Student: Which surface of the target does this minibinder cover? The target is a putative oxidoreductase from Actinomycetes.

Target sequence: MTALDVRADAARPPRDQFDSNLFRDVLGRFCSGVVVITASSSGENVGMTCQSFMSMSLDPPLVAFAPAATSSTYPTIRDSGSFAVNVLSSTQSATALGFARRGIDRFADARWHLGVTGAPLLDDAVAHIECELYAEHTVGDHYLSVGRVLALDGHPDAEPLLFFRSAFGAWSATSQNAGSHSATSQSATSHGATSHEERS

Starting binder: SLVEAYKREFARLVEADPDNLEEVLDRFVERHPDKEGLEGAIELLREELDGSPVAEDYYVKQARELFAEARRRAA

In silico complex, binder last:
Amino acid sequence: MTALDVRADAARPPRDQFDSNLFRDVLGRFCSGVVVITASSSGENVGMTCQSFMSMSLDPPLVAFAPAATSSTYPTIRDSGSFAVNVLSSTQSATALGFARRGIDRFADARWHLGVTGAPLLDDAVAHIECELYAEHTVGDHYLSVGRVLALDGHPDAEPLLFFRSAFGAWSATSQNAGSHSATSQSATSHGATSHEERS
Amino acid sequence: SLVEAYKREFARLVEADPDNLEEVLDRFVERHPDKEGLEGAIELLREELDGSPVAEDYYVKQARELFAEARRRAA
Repeated sequence: MTALDVRADAARPPRDQFDSNLFRDVLGRFCSGVVVITASSSGENVGMTCQSFMSMSLDPPLVAFAPAATSSTYPTIRDSGSFAVNVLSSTQSATALGFARRGIDRFADARWHLGVTGAPLLDDAVAHIECELYAEHTVGDHYLSVGRVLALDGHPDAEPLLFFRSAFGAWSATSQNAGSHSATSQSATSHGATSHEERS
Repeated sequence: SLVEAYKREFARLVEADPDNLEEVLDRFVERHPDKEGLEGAIELLREELDGSPVAEDYYVKQARELFAEARRRAA
């Protein structure tokens, strides 16, 4: 450190670390959904809550999530070689918090069913995406875990759980997207009606 | 250190009542509304929530708000 460095280095040097509170505050302004990653290994169901989920590719069909390298759950998911992404609904904030707890079996209190790949799928989610592990990379203090999609299903009546600035939230459509569903006098369709045949 | 002692105390409370983390945190804040209490609580919350940024951010935000309110009352 010389006197020359004081003024000549007024240009901003590359940062190698930020204040943690500032970093988390700024990044938390990118609103996200919330997922629980689930897998089955040796007859044991495991799951971990994540928000670092994204679509990666259409061909091949890839998704990704970014577990912390310190996760006690991710090694089991990795070793199983397959997993499901459960996109949580607005009713599942307690589920999101529960699957983040170390050393607690949240499957004891969860409703779930088997997917076509044998992965446990959490009931009431807005979507399920079943994957095989495609690739893994170490990226700083996290992994980037890439899944090849084998099956997926969406549930059109469910609303997503959102996370924004360290709080759970609900989705609200903009006025441009607010179709006029007549929530009004749809009386002819909603009362006295006989049973209807269901279309598949 | 005092931070380490508070972290251990909070850990014992969580272990004794693991399904009620929010209530345990609230009780801990009432006992230790100082800066070292907050730091000890945050350290344990980050360990307890096992690499889940959603849950860490949620509970750390709650902790900061609870401690801020408790410190206002103690001032």

Tutor: It covers a hydrophobic patch formed by the target's Leu97, Phe163 and Phe168, with Arg24 at one edge and a loop bearing Arg101, Arg102 and Arg106 at another. The structures and outcomes we discuss are computed predictions, plausible but unconfirmed by measurement.

Student: Take Glu48→Ile, in the binder's third helix. Glu48 forms a salt bridge with the target's Arg101 and a backbone-to-backbone hydrogen bond with Arg102.

Tutor: This mutation is predicted to improve binding. The salt bridge goes and the backbone bond stays, which suggests the charge is dispensable, though the contacts don't explain the gain. The variant becomes the parent, the design that further mutations build on and are compared with.

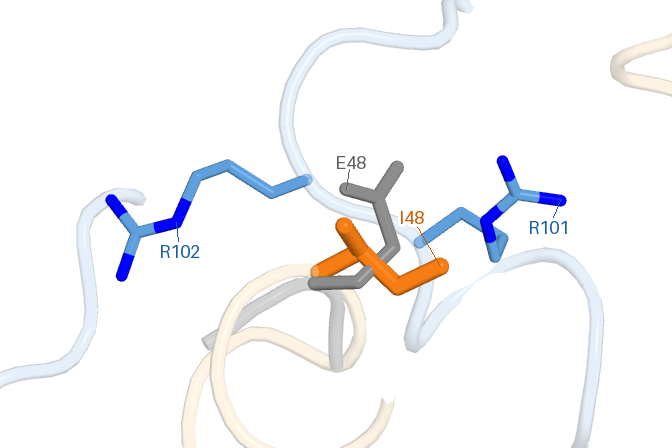
Glu48→Ile beside Arg101 and Arg102, with the old side chain gray, the new one orange and target residues blue. These views use one predicted model apiece and draw its polar contacts as dashes; the text follows the consensus of the predictions, so the two can differ.

Student: What about Glu56→Asp, in the fourth helix? Glu56 pairs with the target's Arg24.

Tutor: The calculation strongly disfavors it, and finds no reliable placement for the binder. Aspartate keeps the charge but is one carbon shorter, so it may reach Arg24 poorly or support the helix less well.

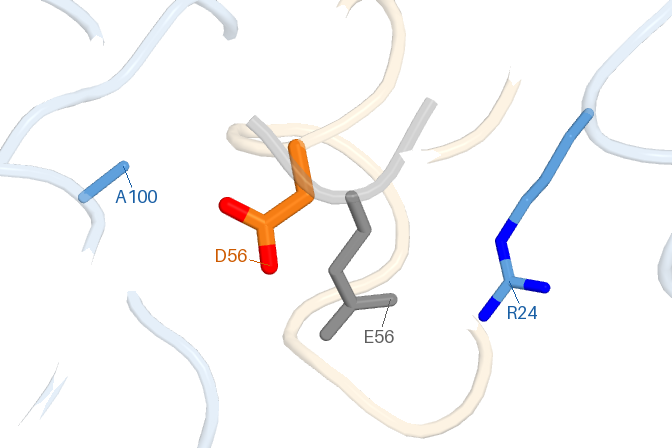
Glu56→Asp with the target's Arg24 and Ala100.

Student: Further along that helix, Arg64 hydrogen-bonds to the target's Asn21. How does Arg64→Glu fare?

Tutor: It is predicted to be tolerated, with essentially no change. Glutamate makes no lasting contact with the target, so that hydrogen bond probably contributes little. The parent keeps Arg64.

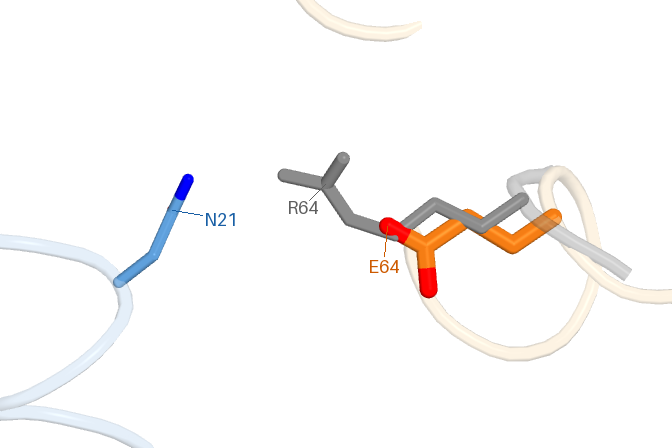
Arg64→Glu with the target's Asn21.

Student: Arg46, in the third helix, sits near another positive charge, the target's Arg24. What does Arg46→Trp do?

Tutor: It is predicted to be very damaging. The model cannot settle on a bound arrangement, so the cause is uncertain. Any relief from repulsion may be outweighed by the difficulty of fitting a bulky ring.

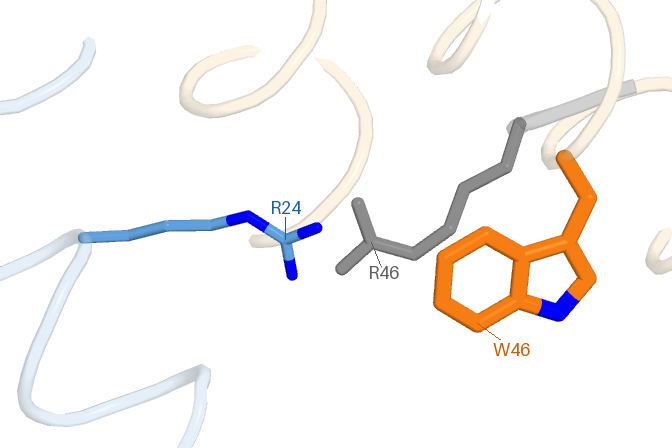
Arg46→Trp with the target's Arg24.

Student: And Ile48→Arg? The parent's Ile48 holds the target's Arg102 through the backbone.

Tutor: That variant is predicted to bind more weakly. The backbone bond survives, but the binder's Asp19 loses its salt bridge to the target's Arg106. A positive side chain is probably unwelcome beside this arginine-rich loop.

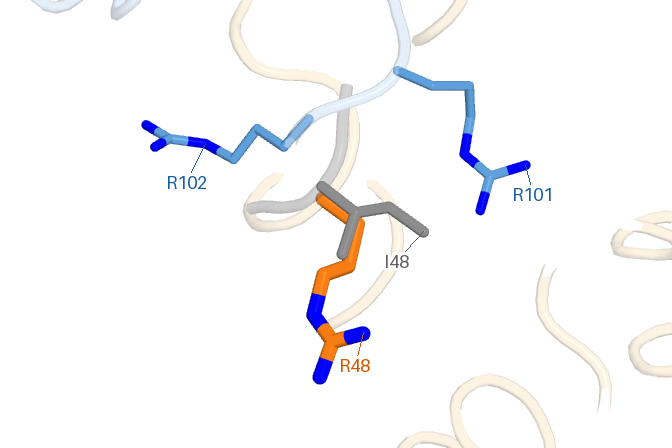
Ile48→Arg with the target's Arg101 and Arg102.

Student: Its neighbor Glu47 has a hydrogen bond to the target's Arg102 involving the backbone. What happens with Glu47→Trp?

Tutor: The prediction is severely impaired binding, with no trustworthy docking. Tryptophan has a backbone too, so that bond alone doesn't explain it. Perhaps the larger, uncharged side chain disturbs the end of the helix.

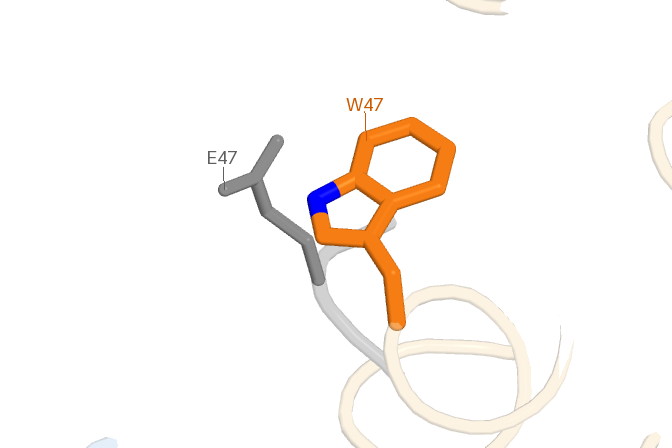
Glu47→Trp, with the variant laid onto the parent's pose and no target residue near enough to draw.

Student: How about Glu56→Phe, at the residue that forms a salt bridge with the target's Arg24?

Tutor: The calculation favors it, and this variant becomes the parent. Phe56 only grazes Arg24. Elsewhere, the binder's Leu49 settles against Arg101, Asp50 takes over from Asp19 in pairing with Arg106, and Arg46 is no longer close to Arg24. The gain may come from this resettling. Taken with the aspartate result, it suggests that side-chain shape matters more here than charge.

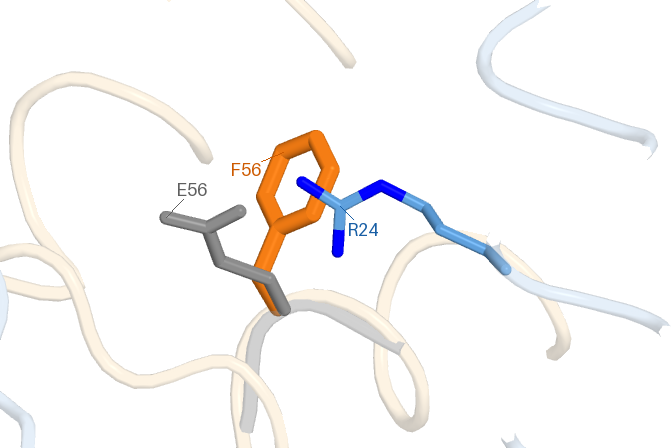
Glu56→Phe with the target's Arg24.

Student: Next door, Asp57 also pairs with the target's Arg24, and rests against Phe163 and Ser166. What of Asp57→Val?

Tutor: It is predicted to be highly harmful, leaving the binder without a dependable position. Valine cannot form the salt bridge and suits helices only modestly. With Glu56 gone, Asp57 is the only acid paired with Arg24, which may make it hard to spare.

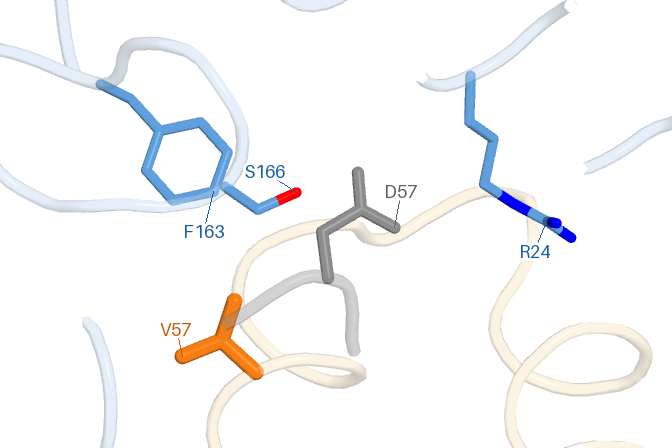
Asp57→Val with the target's Arg24, Phe163 and Ser166.

Student: Consider Asp50→Trp, in the loop between the third and fourth helices. Asp50 hydrogen-bonds to the target's Ser72 and Thr73 and forms salt bridges with Arg102 and Arg106.

Tutor: Much weaker binding is predicted. Tryptophan lies against Thr70 and Arg102 but makes none of those polar bonds. The binder's Asp19 regains Arg106, while Glu47 loses its bond to Arg102. This site seems to need a small acid among its hydroxyls and arginines.

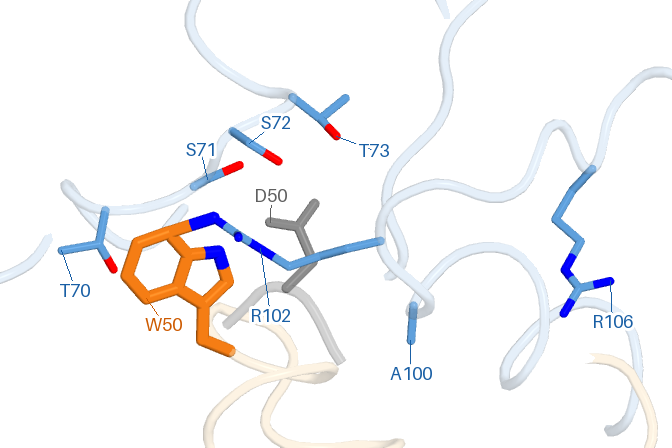
Asp50→Trp with target residues including Thr70, Ser72, Thr73, Arg102 and Arg106.

Student: What if Ile48→Glu restores the original residue in the current parent? Ile48 still has its backbone bond to the target's Arg102.

Tutor: It is predicted to be harmless, and no better. The backbone bond remains and the Arg101 salt bridge returns, but the binder's Leu49 loses its contact with Arg101, so the two may cancel. Isoleucine's earlier advantage appears to depend on context. The parent keeps Ile48.

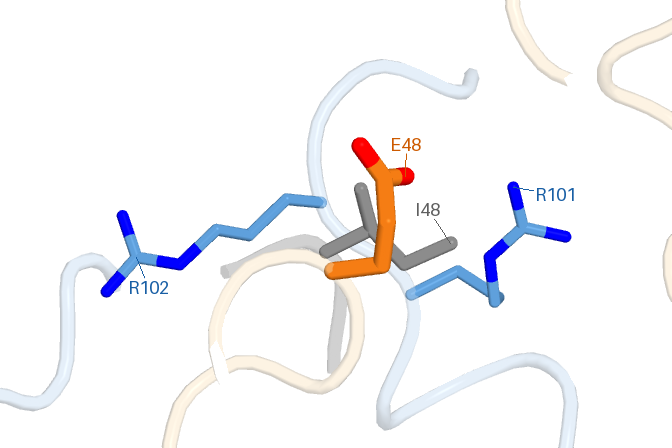
Ile48→Glu with the target's Arg101 and Arg102.

Student: Ala55, in the fourth helix, just brushes the target's Leu97 and Ala100. What about Ala55→Met?

Tutor: This is heavily disfavored by the calculation, which yields no convincing complex. Alanine's light contact may reflect a tight space with no room for a longer side chain.

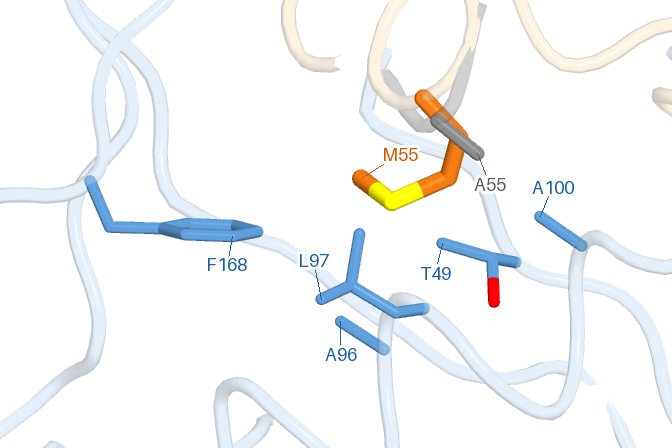
Ala55→Met with target residues including Leu97, Ala100 and Phe168.

Student: And Asp50→Pro, at the loop residue bonded to the target's Ser72, Thr73, Arg102 and Arg106?

Tutor: Binding is predicted to be greatly impaired. Proline merely rests on Arg102. The binder's Leu49 gains contact with Ala100 and Val54 with Thr49, while Asp57 loses Ser166. As with tryptophan, the lost polar network is the likely cause.

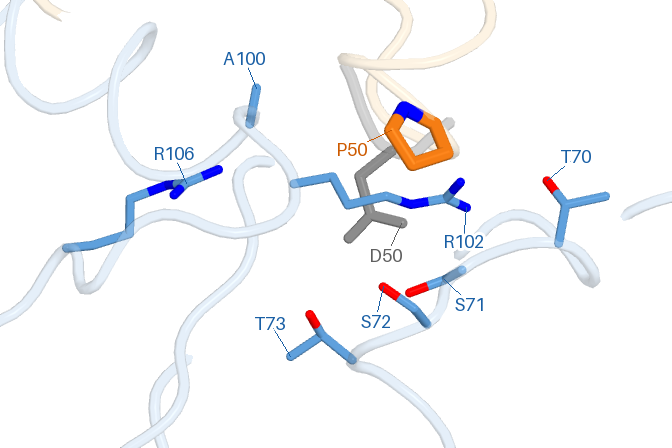
Asp50→Pro with target residues including Ser72, Thr73, Arg102 and Arg106.

Student: In the first helix, Val14 makes only faint contact with the target's Arg101. How does Val14→Trp do?

Tutor: It is predicted to be strongly damaging. The ring does lie against Arg101, and the binder's Lys61 gains contact with Ala167, but Leu21 loses Arg101 and Glu47 loses its bond to Arg102. The added bulk probably displaces more useful contacts.

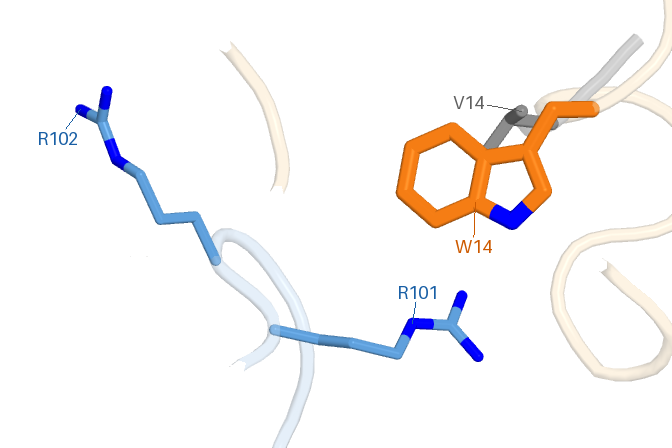
Val14→Trp with the target's Arg101 and Arg102.

Student: Tyr59, in the fourth helix, leans on the target's Leu97. What does Tyr59→Val give?

Tutor: A variant predicted to bind far more weakly. Valine hardly reaches Leu97, and the binder's Leu21 comes off Arg101. Leu49 gains contact with Ala100 and Lys61 bonds to the backbone of Arg165, but these apparently cannot replace the ring's hydrophobic cover.

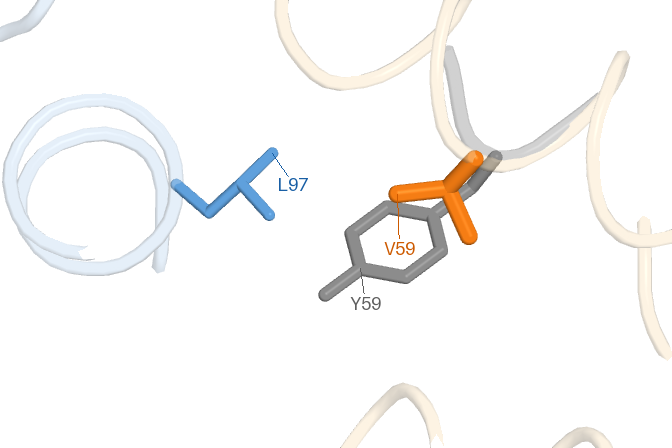
Tyr59→Val with the target's Leu97.

Student: Pro53, at the start of that helix, has only glancing contact with the target's Gln51. What about Pro53→Glu?

Tutor: It is predicted to be advantageous and is carried forward. Glu53 forms a salt bridge with Arg24, and the binder's Lys61 bonds to the backbone of Arg165. Giving Arg24 a second acidic partner alongside Asp57 probably accounts for the gain.

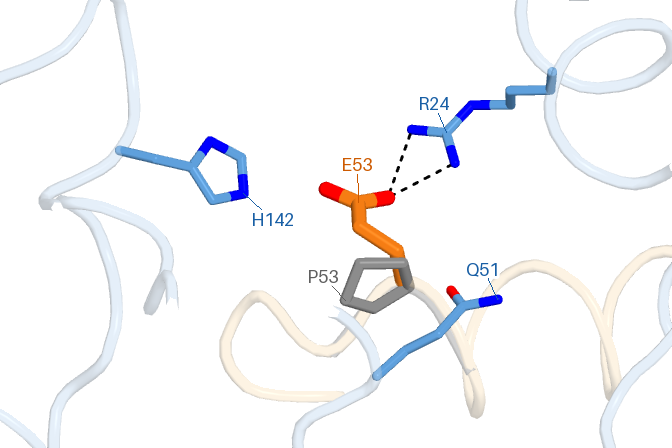
Pro53→Glu with the target's Arg24, Gln51 and His142.

Student: Which design is best overall?

Tutor: The one carrying Glu48→Ile + Pro53→Glu + Glu56→Phe. It is predicted to bind much more tightly than the starting binder, with a confidently modelled interface in which Phe56 now lies against the target's Arg24.

Final binder: SLVEAYKREFARLVEADPDNLEEVLDRFVERHPDKEGLEGAIELLREILDGSEVAFDYYVKQARELFAEARRRAA

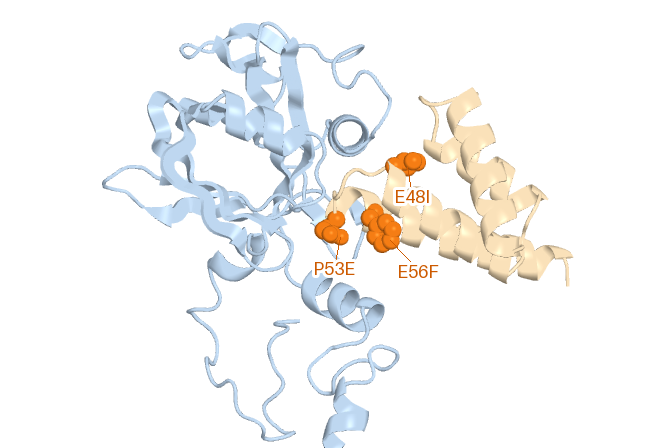
The whole final complex, with the target pale blue, the binder pale orange and side chains that differ from the start as orange spheres.

Student: So what does this target want from a binder?

Tutor: The predictions favor acids at binder positions 53 and 57 facing the target's Arg24, with phenylalanine beside them at 56. They favor Asp50 bonded to the target's Ser72, Thr73, Arg102 and Arg106, with Glu47 and the backbone at 48 holding Arg102. The binder's Val54, Tyr58 and Tyr59 cover the hydrophobic patch, though only Tyr59 is tested by mutation. Position 48 accepts isoleucine or glutamate, and 64 arginine or glutamate.

The calculations argue against bulky replacements at binder positions 14, 46, 47 and 55, a positive charge at 48, aspartate at 56, a small side chain at 59, and giving up the acid at 50 or 57.